The target was the NIF system FeS cluster assembly NifU C-terminal domain-containing protein from Hyphomicrobiales.

Target sequence: MRQDQTFSKPASESERARIIAETLEALREKFRADGGDIALVSIDGPRVKVRLAGACVGCGAANETLGFVRKQLSLALGGGPVSVIPALDAEPA

Starting minibinder sequence: DYSFEEIFREFRKMYKKAPDNKKRYFKKAFDLMEKMFEKIEKKFGNKRKRKIYMWYITVLFNQFLDQYEDDPDEDAFKFIRDTFIDILKAIR

Modelled complex:
């Protein structure tokens, strides 16, 4: 884990993906404490698709949660563009 | 649930404050949002799907506003545009 990478832009796309995955994994503990979960589904450039479990899809609490996740990802990536996109029902891999 | 009136009000506030050279990005994003709203209204009599896609619009628009405040450039528009296009494909 590279702590100083949290405050600077990633040097490569693979490093970016690793930072995204690690940041989301760290956030899972907080979601699980509230009876929910968040899992990384895919990364497509600035778009990070996630699956929310236990959260109310289509409610303000879920919207605020995704905004918080986006902010945490933005900080970890050094402020570059990033969006957090909730997966709709059952997109099997 | 977010209402479109609330989203529209926030958009107008940010649009009025945006520098002139950035106003076209806000307008393009808003035009896409209107098109998405029209398609959702026409395609879905089912309230469940209508509510889910409306929620998607509010999520993306709030993230666009947040991203624009952090790093206002063309990349902010491109990321919201591409996400809206993905939602339009899912509506079909």
């Amino acid at each position: 884990m590279r702590q100083d990478q949290t405050f600077s832009k990633p040097a490569s796309e693979s490093e970016r993906a690793r930072i995204i995955a690690e940041t989301l994994e760290a956030l899972r503990e907080k979601f699980r404490a509230d009876g929910g979960d968040i899992a990384l589904v895919s990364i497509d450039g600035p778009r990070v698709k996630v699956r929310l479990a236990g959260a109310c899809v289509g409610c303000g609490a879920a919207n605020e949660t995704l905004g918080f996740v986006r902010k945490q990802l933005s900080l970890a990536l050094g402020g570059g563009p990033v969006s957090v996109i909730p997966a709709l029902d059952a997109e099997p891999a | 649930d977010y209402s479109f009136e609330e989203i529209f009000r926030e958009f107008r506030k940010m649009y009025k404050k945006a520098p002139d050279n950035k106003k076209r990005y806000f307008k393009k994003a808003f035009d896409l949002m209107e098109k998405m709203f029209e398609k959702i209204e026409k395609k879905f009599g089912n309230k469940r799907k209508r509510k889910i896609y409306m929620w998607y619009i509010t999520v993306l628009f709030n993230q666009f506003l947040d991203q624009y405040e952090d790093d206002p450039d063309e990349d902010a528009f491109k990321f919201i545009r591409d996400t809206f296009i993905d939602i339009l494909k899912a509506i079909r």

All structures and effects on binding described here were computational predictions, not measurements.

Round 1 made the change Gln67→Asn in the binder's third helix. The glutamine had hydrogen-bonded to the target's Arg70 and Val82 backbone and rested against Pro81. Predicted affinity was essentially unchanged, and the starting sequence remained the working design. Asparagine kept these contacts and added a hydrogen bond to target Ser83, a gain perhaps offset by the loss of the salt bridge between binder Asp66 and Arg70.

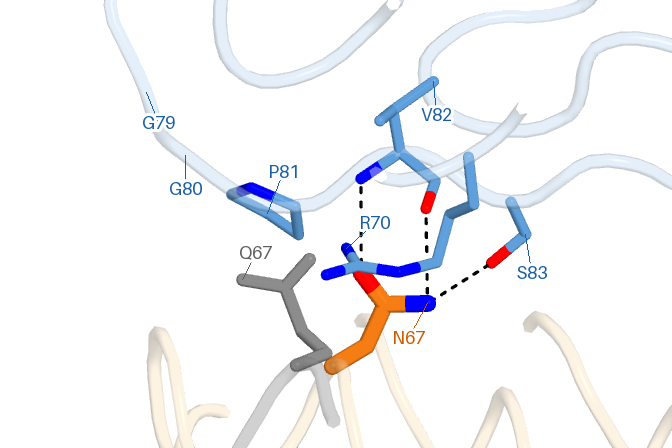
Gln67→Asn near target Arg70, Pro81, Val82 and Ser83, with the old side chain in gray, the new one in orange and target residues in blue. Each close-up shows one of several predicted models, with close polar atoms joined by dashes; the discussion ignores those that don't recur across predictions.

Round 2 introduced Thr83→Asp in the fourth helix, where threonine had lain against target Arg47 and Ile85. The variant ranked higher and became the working design. Aspartate gave up the Ile85 contact but formed a salt bridge with Arg47 and a hydrogen bond with target Ser83. A carboxylate probably suited this basic, polar patch of strand better than a neutral side chain.

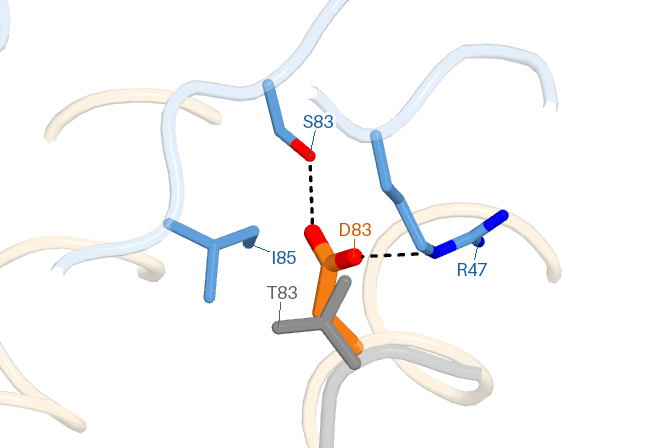
Thr83→Asp beside target Arg47, Ser83 and Ile85.

Round 3 paired Tyr68→Phe with Ala90→Tyr. Tyr68 had grazed target Pro81, and Ala90 had no consistent partner. Predicted affinity increased, and both changes were kept. Phe68 still only grazed Pro81, Tyr90 just reached target Lys49, and binder Asp83 and Asp86 now packed against Arg47. A closer fit of the fourth helix may have helped, although neither change could be credited alone.

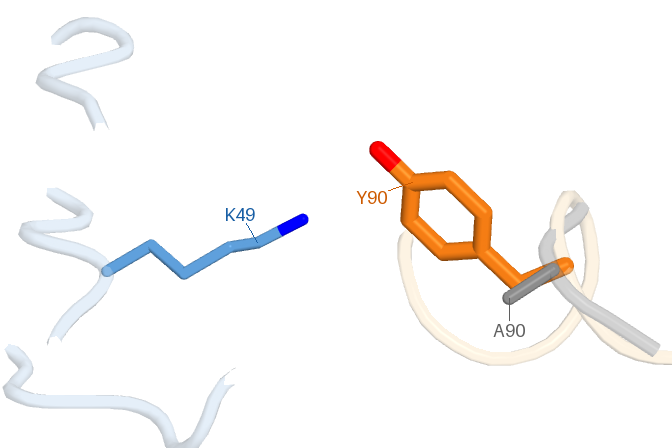
Ala90→Tyr with target Lys49.

Round 4 combined Leu60→Phe, Gln63→Leu and Asp82→Phe. Leu60 and Asp82 had lightly touched target Ile85 and Arg47, respectively, while Gln63 had packed against Arg70 and hydrogen-bonded to the Val84 backbone. This design ranked far lower and was dropped. No reliable bound structure emerged. Leucine could not have supplied the side-chain hydrogen bond, but the added aromatic bulk was also a possible cause.

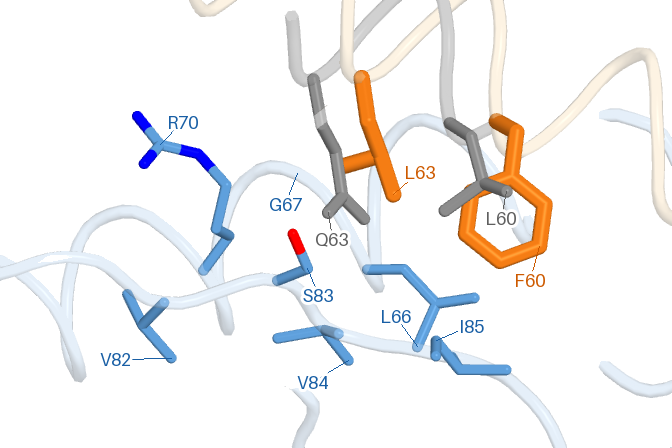
Gln63→Leu and Leu60→Phe near target Leu66, Arg70, Val84 and Ile85.

In round 5, Tyr53→Arg replaced a ring that lay on target Leu88, and Phe68→Ile replaced one at the edge of Pro81. Predicted affinity decreased, so neither was retained. Neither new residue held a steady target contact. Despite some new packing elsewhere, binder Gln67 lost its hydrogen bond to Arg70, and Phe79 lost contact with target Val82 and Ser83. These indirect losses may have mattered as much as the direct ones.

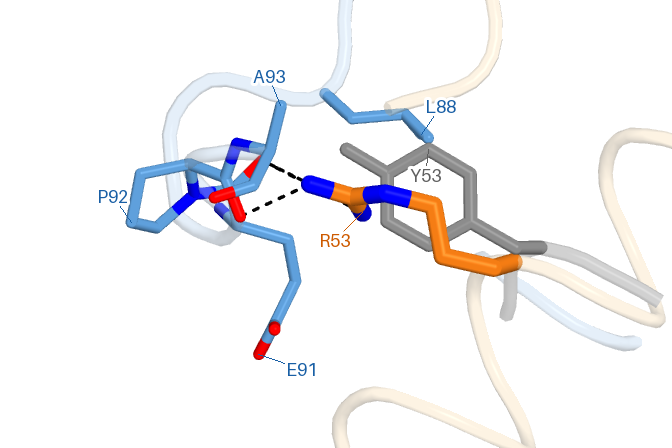
Tyr53→Arg near target Leu88, Glu91, Pro92 and Ala93.

Round 6 tested Trp55→Phe together with Gln67→Asn. The tryptophan had covered target Gly58, Ala62, Leu66 and Pro86 and hydrogen-bonded to the Cys59 backbone; Gln67 had engaged Arg70 and the Val82 backbone. The pair ranked far lower and was discarded. Asn67 preserved the hydrogen bonds, but Phe55, while gaining target Asn63, lost Pro86 and the Cys59 bond. The Asp66 salt bridge and some packing by binder Ile52 and Tyr56 also disappeared. Since Asn67 alone had been neutral earlier, the smaller ring or the combination seemed responsible in this background.

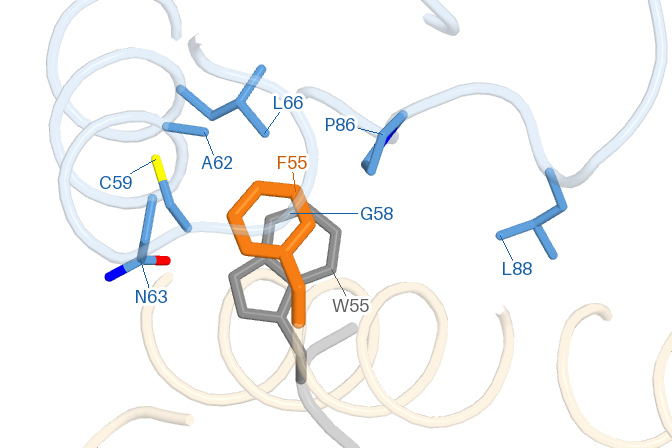
Trp55→Phe among target Gly58, Cys59, Ala62, Asn63, Leu66 and Pro86.

Round 7 comprised Tyr56→Phe, Val59→Ala and Asp82→Thr. Tyr56 had packed against target Ile85, Pro86 and Leu88, Val59 against Asn63 and Leu66, and Asp82 only marginally against Arg47. Predicted affinity decreased sharply, and the working design stood. The complex could not be modelled with confidence. Plausible causes included a gap over Leu66 and removal of the tyrosine hydroxyl, which could bond to the target backbone.

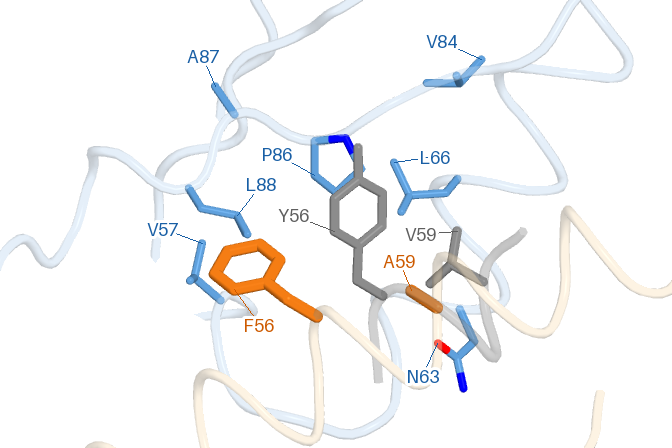
Tyr56→Phe and Val59→Ala near target Asn63, Leu66, Pro86 and Leu88.

Round 8 brought together Gln67→Asn, Phe79→Leu and Ile87→Leu. Gln67 had still been bonded to target Arg70 and Val82, Phe79 had lain across Pro46, Pro81, Val82 and Ser83, and Ile87 had no regular contact. The result ranked higher, and all three were carried forward. Leu79 added Arg47 to the existing contacts, Asn67 added Pro81, and Leu87 brushed Leu88. Binder Tyr56 hydrogen-bonded to the Pro86 backbone, and binder Asp70 formed a salt bridge with Arg70 as Asp66 lost its bridges. The smaller side chains at 67 and 79 may have let the helices seat better, though their contributions were not separated.

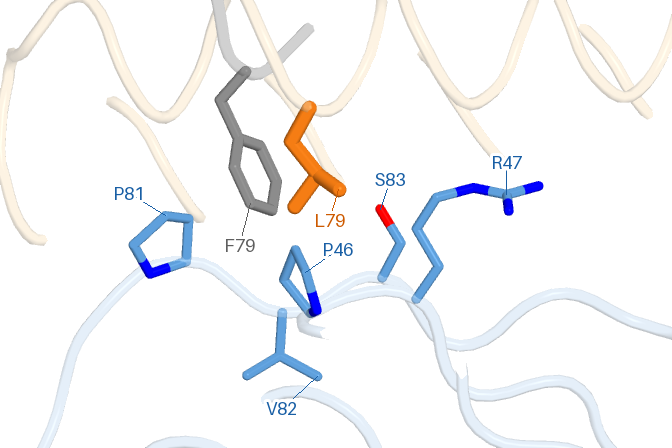
Phe79→Leu against target Pro46, Arg47, Pro81, Val82 and Ser83.

The changes in round 9 were Pro19→Lys, at a loop position with no steady target contact, and Asp70→Glu, at a residue salt-bridged to target Arg70 and Lys71. The ranking hardly moved, and neither was adopted. Lys19 found no partner and Glu70 kept both bridges, suggesting that these flexible basic side chains accommodated either length of acid.

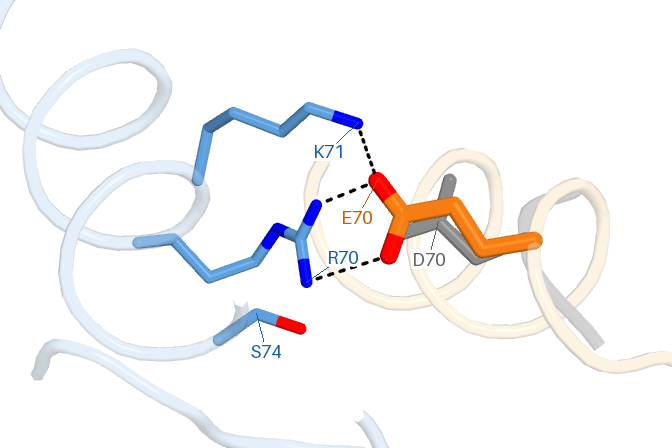
Asp70→Glu facing target Arg70, Lys71 and Ser74.

Round 10 applied Tyr2→Met, Phe44→Thr and Leu60→Ile. Tyr2 had skimmed target Asn63, Leu60 had skimmed Ile85, and Phe44 had made no lasting contact. Predicted affinity increased, making this the working design. Of the new residues, only Ile60 engaged the target, now packing properly against Ile85. Its branched shape may have fitted the strand better, although it was not tested alone. The gain came despite binder Tyr53 leaving Leu88 and Tyr90 losing a hydrogen bond to Lys49.

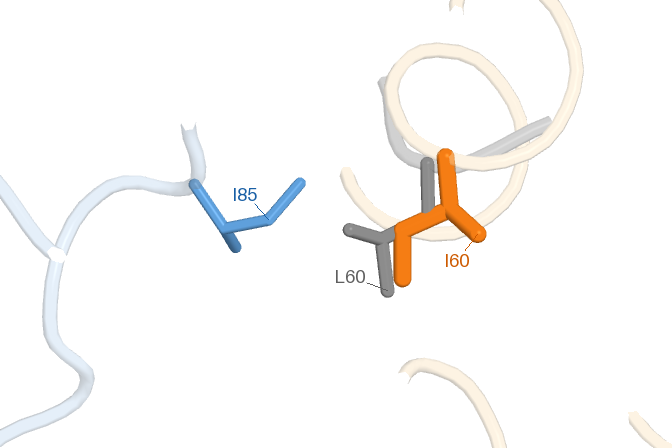
Leu60→Ile next to target Ile85.

Round 11 made Asp1→Ser at the binder's N-terminus and Phe26→Val in its second helix. Neither original residue had a stable target contact. The design ranked higher, and both changes were retained. Ser1 lightly touched target Cys59 and Gly60, Val26 remained out of contact, and binder Trp55 lost its hydrogen bond to Cys59. The contacts did not explain the improvement.

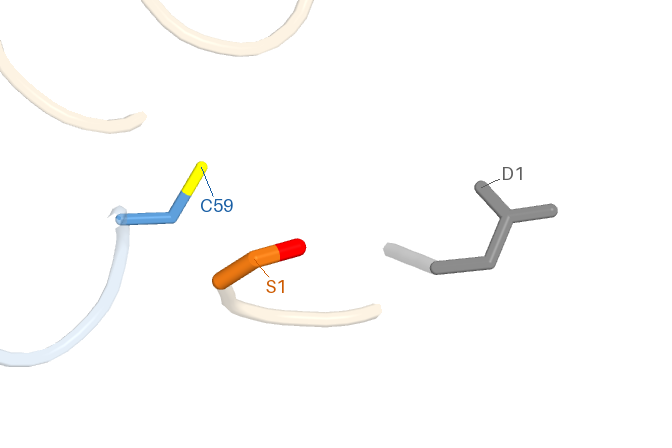
Asp1→Ser near target Cys59, with the previous binder overlaid on the new pose.

Round 12 tested Asp70→Glu by itself, again replacing the aspartate that bridged target Arg70 and Lys71. Predicted affinity stayed about level, and aspartate was kept. Both salt bridges persisted, while binder Gln63 and Asp66 lost some packing. The extra methylene apparently offered nothing once the charges were paired.

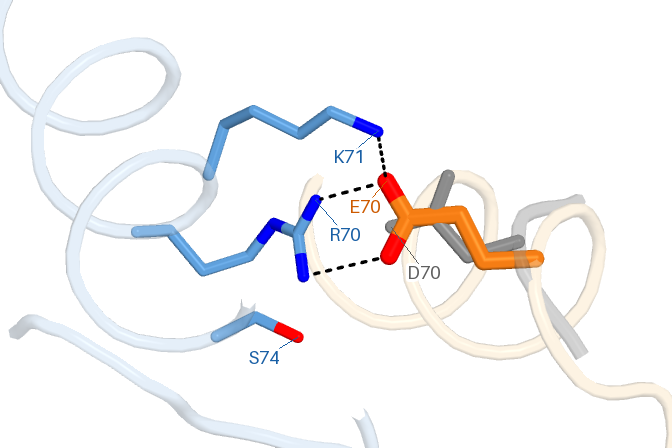
Asp70→Glu with target Arg70, Lys71 and Ser74.

Round 13 isolated Trp55→Phe, at a point when the tryptophan packed against target Ala62, Leu66 and Pro86. The variant ranked about the same, and the working design was left as it was. Phenylalanine retained only Ala62, so the other packing seemed dispensable here. The contrast with round 6 might have reflected the prior loss of the Cys59 hydrogen bond, or firmer support elsewhere in the interface.

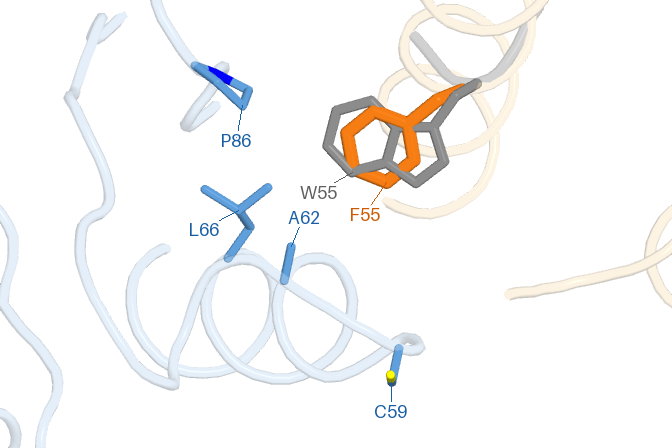
Trp55→Phe near target Cys59, Ala62, Leu66 and Pro86.

Round 14 coupled Leu79→Ile with Asp86→Asn. Leu79 had spanned target Pro46, Arg47, Pro81, Val82 and Ser83, and Asp86 had formed salt bridges with Arg47 and Lys49. A large decrease in predicted affinity ruled the pair out. Ile79 reached only the prolines, neutral Asn86 barely met Arg47, and binder Ile60, Asn67 and Asp75 all lost packing. Lost charge pairing and a poorer fit from branching near the backbone could each have contributed.

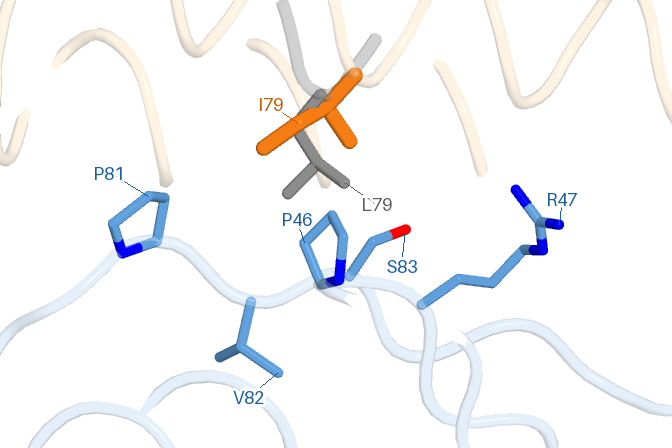
Leu79→Ile beside target Pro46, Arg47, Pro81, Val82 and Ser83.

Round 15 introduced Gln63→Glu and Leu79→Glu. Gln63 had packed against target Arg70 and Val84 and bonded to the Val84 backbone, while Leu79 had covered the patch from Pro46 to Ser83 described above. The design ranked far lower and was set aside. It yielded no dependable model of the complex. Glutamate lacked glutamine's hydrogen-bond donor, and burying a charge at either site was probably costly despite the nearby arginines.

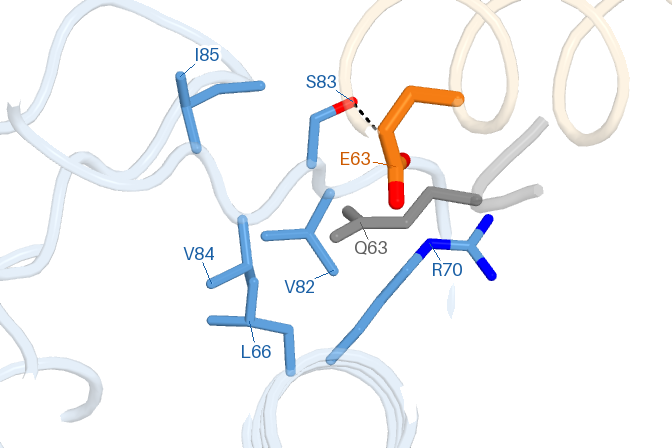
Gln63→Glu near target Leu66, Arg70, Val84 and Ile85.

Round 16 combined Ser1→Asp, Gln63→Lys and Asp83→Ser. Ser1 had brushed target Cys59 and Gly60, Gln63 had engaged Arg70 and Val84, and Asp83 had packed against Arg47 and hydrogen-bonded to target Ser83. Predicted affinity decreased steeply, and all three were rejected. The binder's placement was again uncertain. Lysine may have been repelled by Arg70 and unable to mimic the amide, but the variant also undid two changes from earlier gains.

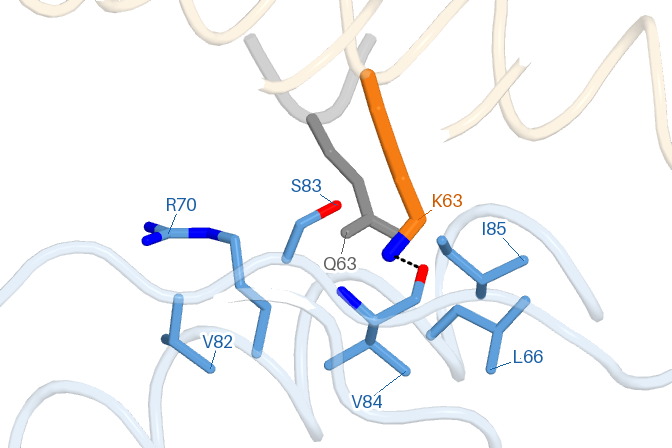
Gln63→Lys near target Leu66, Arg70, Val84 and Ile85.

Round 17 tested Lys22→Asp, Ile40→Val and Asp70→Glu. Of the original residues, only Asp70 had steadily contacted the target, through Arg70 and Lys71. There was no appreciable shift in rank, and the working design was retained. Asp22 and Val40 made no regular contacts and Glu70 preserved the salt bridges, again suggesting tolerance of either acid.

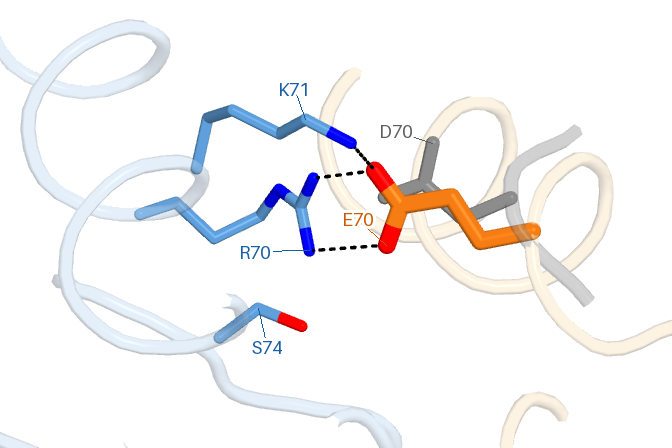
Asp70→Glu alongside target Arg70, Lys71 and Ser74.

The best design overall was that of round 11, which ranked far higher than the start and had a confidently predicted interface. It carried Asp1→Ser, Tyr2→Met, Phe26→Val, Phe44→Thr, Leu60→Ile, Gln67→Asn, Tyr68→Phe, Phe79→Leu, Thr83→Asp, Ile87→Leu and Ala90→Tyr.

Final sequence: SMSFEEIFREFRKMYKKAPDNKKRYVKKAFDLMEKMFEKIEKKTGNKRKRKIYMWYITVIFNQFLDNFEDDPDEDAFKLIRDDFIDLLKYIR

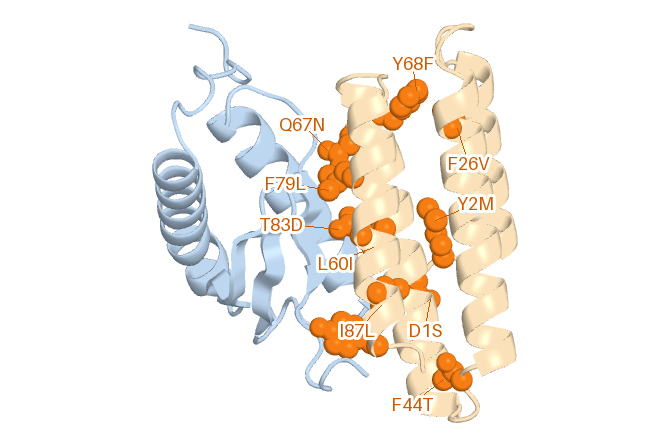
The final complex, with the target in pale blue, the binder in pale orange and side chains that differ from the start as orange spheres.

Overall, the predictions favored a binder whose third and fourth helices covered the target strand from Val82 to Pro86. Binder Gln63, Asn67 and Tyr56 hydrogen-bonded to the backbone along and just beyond this strand, a role suited to neutral amides and a hydroxyl-bearing ring. Nonpolar packing came from Ile60 on target Ile85, Leu79 between Pro46 and Pro81, and Tyr90 on Leu88 and the target's tail. Trp55 covered Ala62 and Leu66, with phenylalanine tolerated only in the later background. Acids were favored opposite the target's basic residues: aspartate at binder positions 83 and 86 for the Arg47 and Lys49 patch, and either acid at 70 for Arg70 and Lys71.

The predictions disfavored variants that replaced binder Gln63 with a nonpolar or charged residue, put isoleucine or glutamate at 79, removed the charge at 83 or 86, or trimmed Tyr56 and Val59. Each of these came with other changes, so they marked combinations to avoid more firmly than individual substitutions.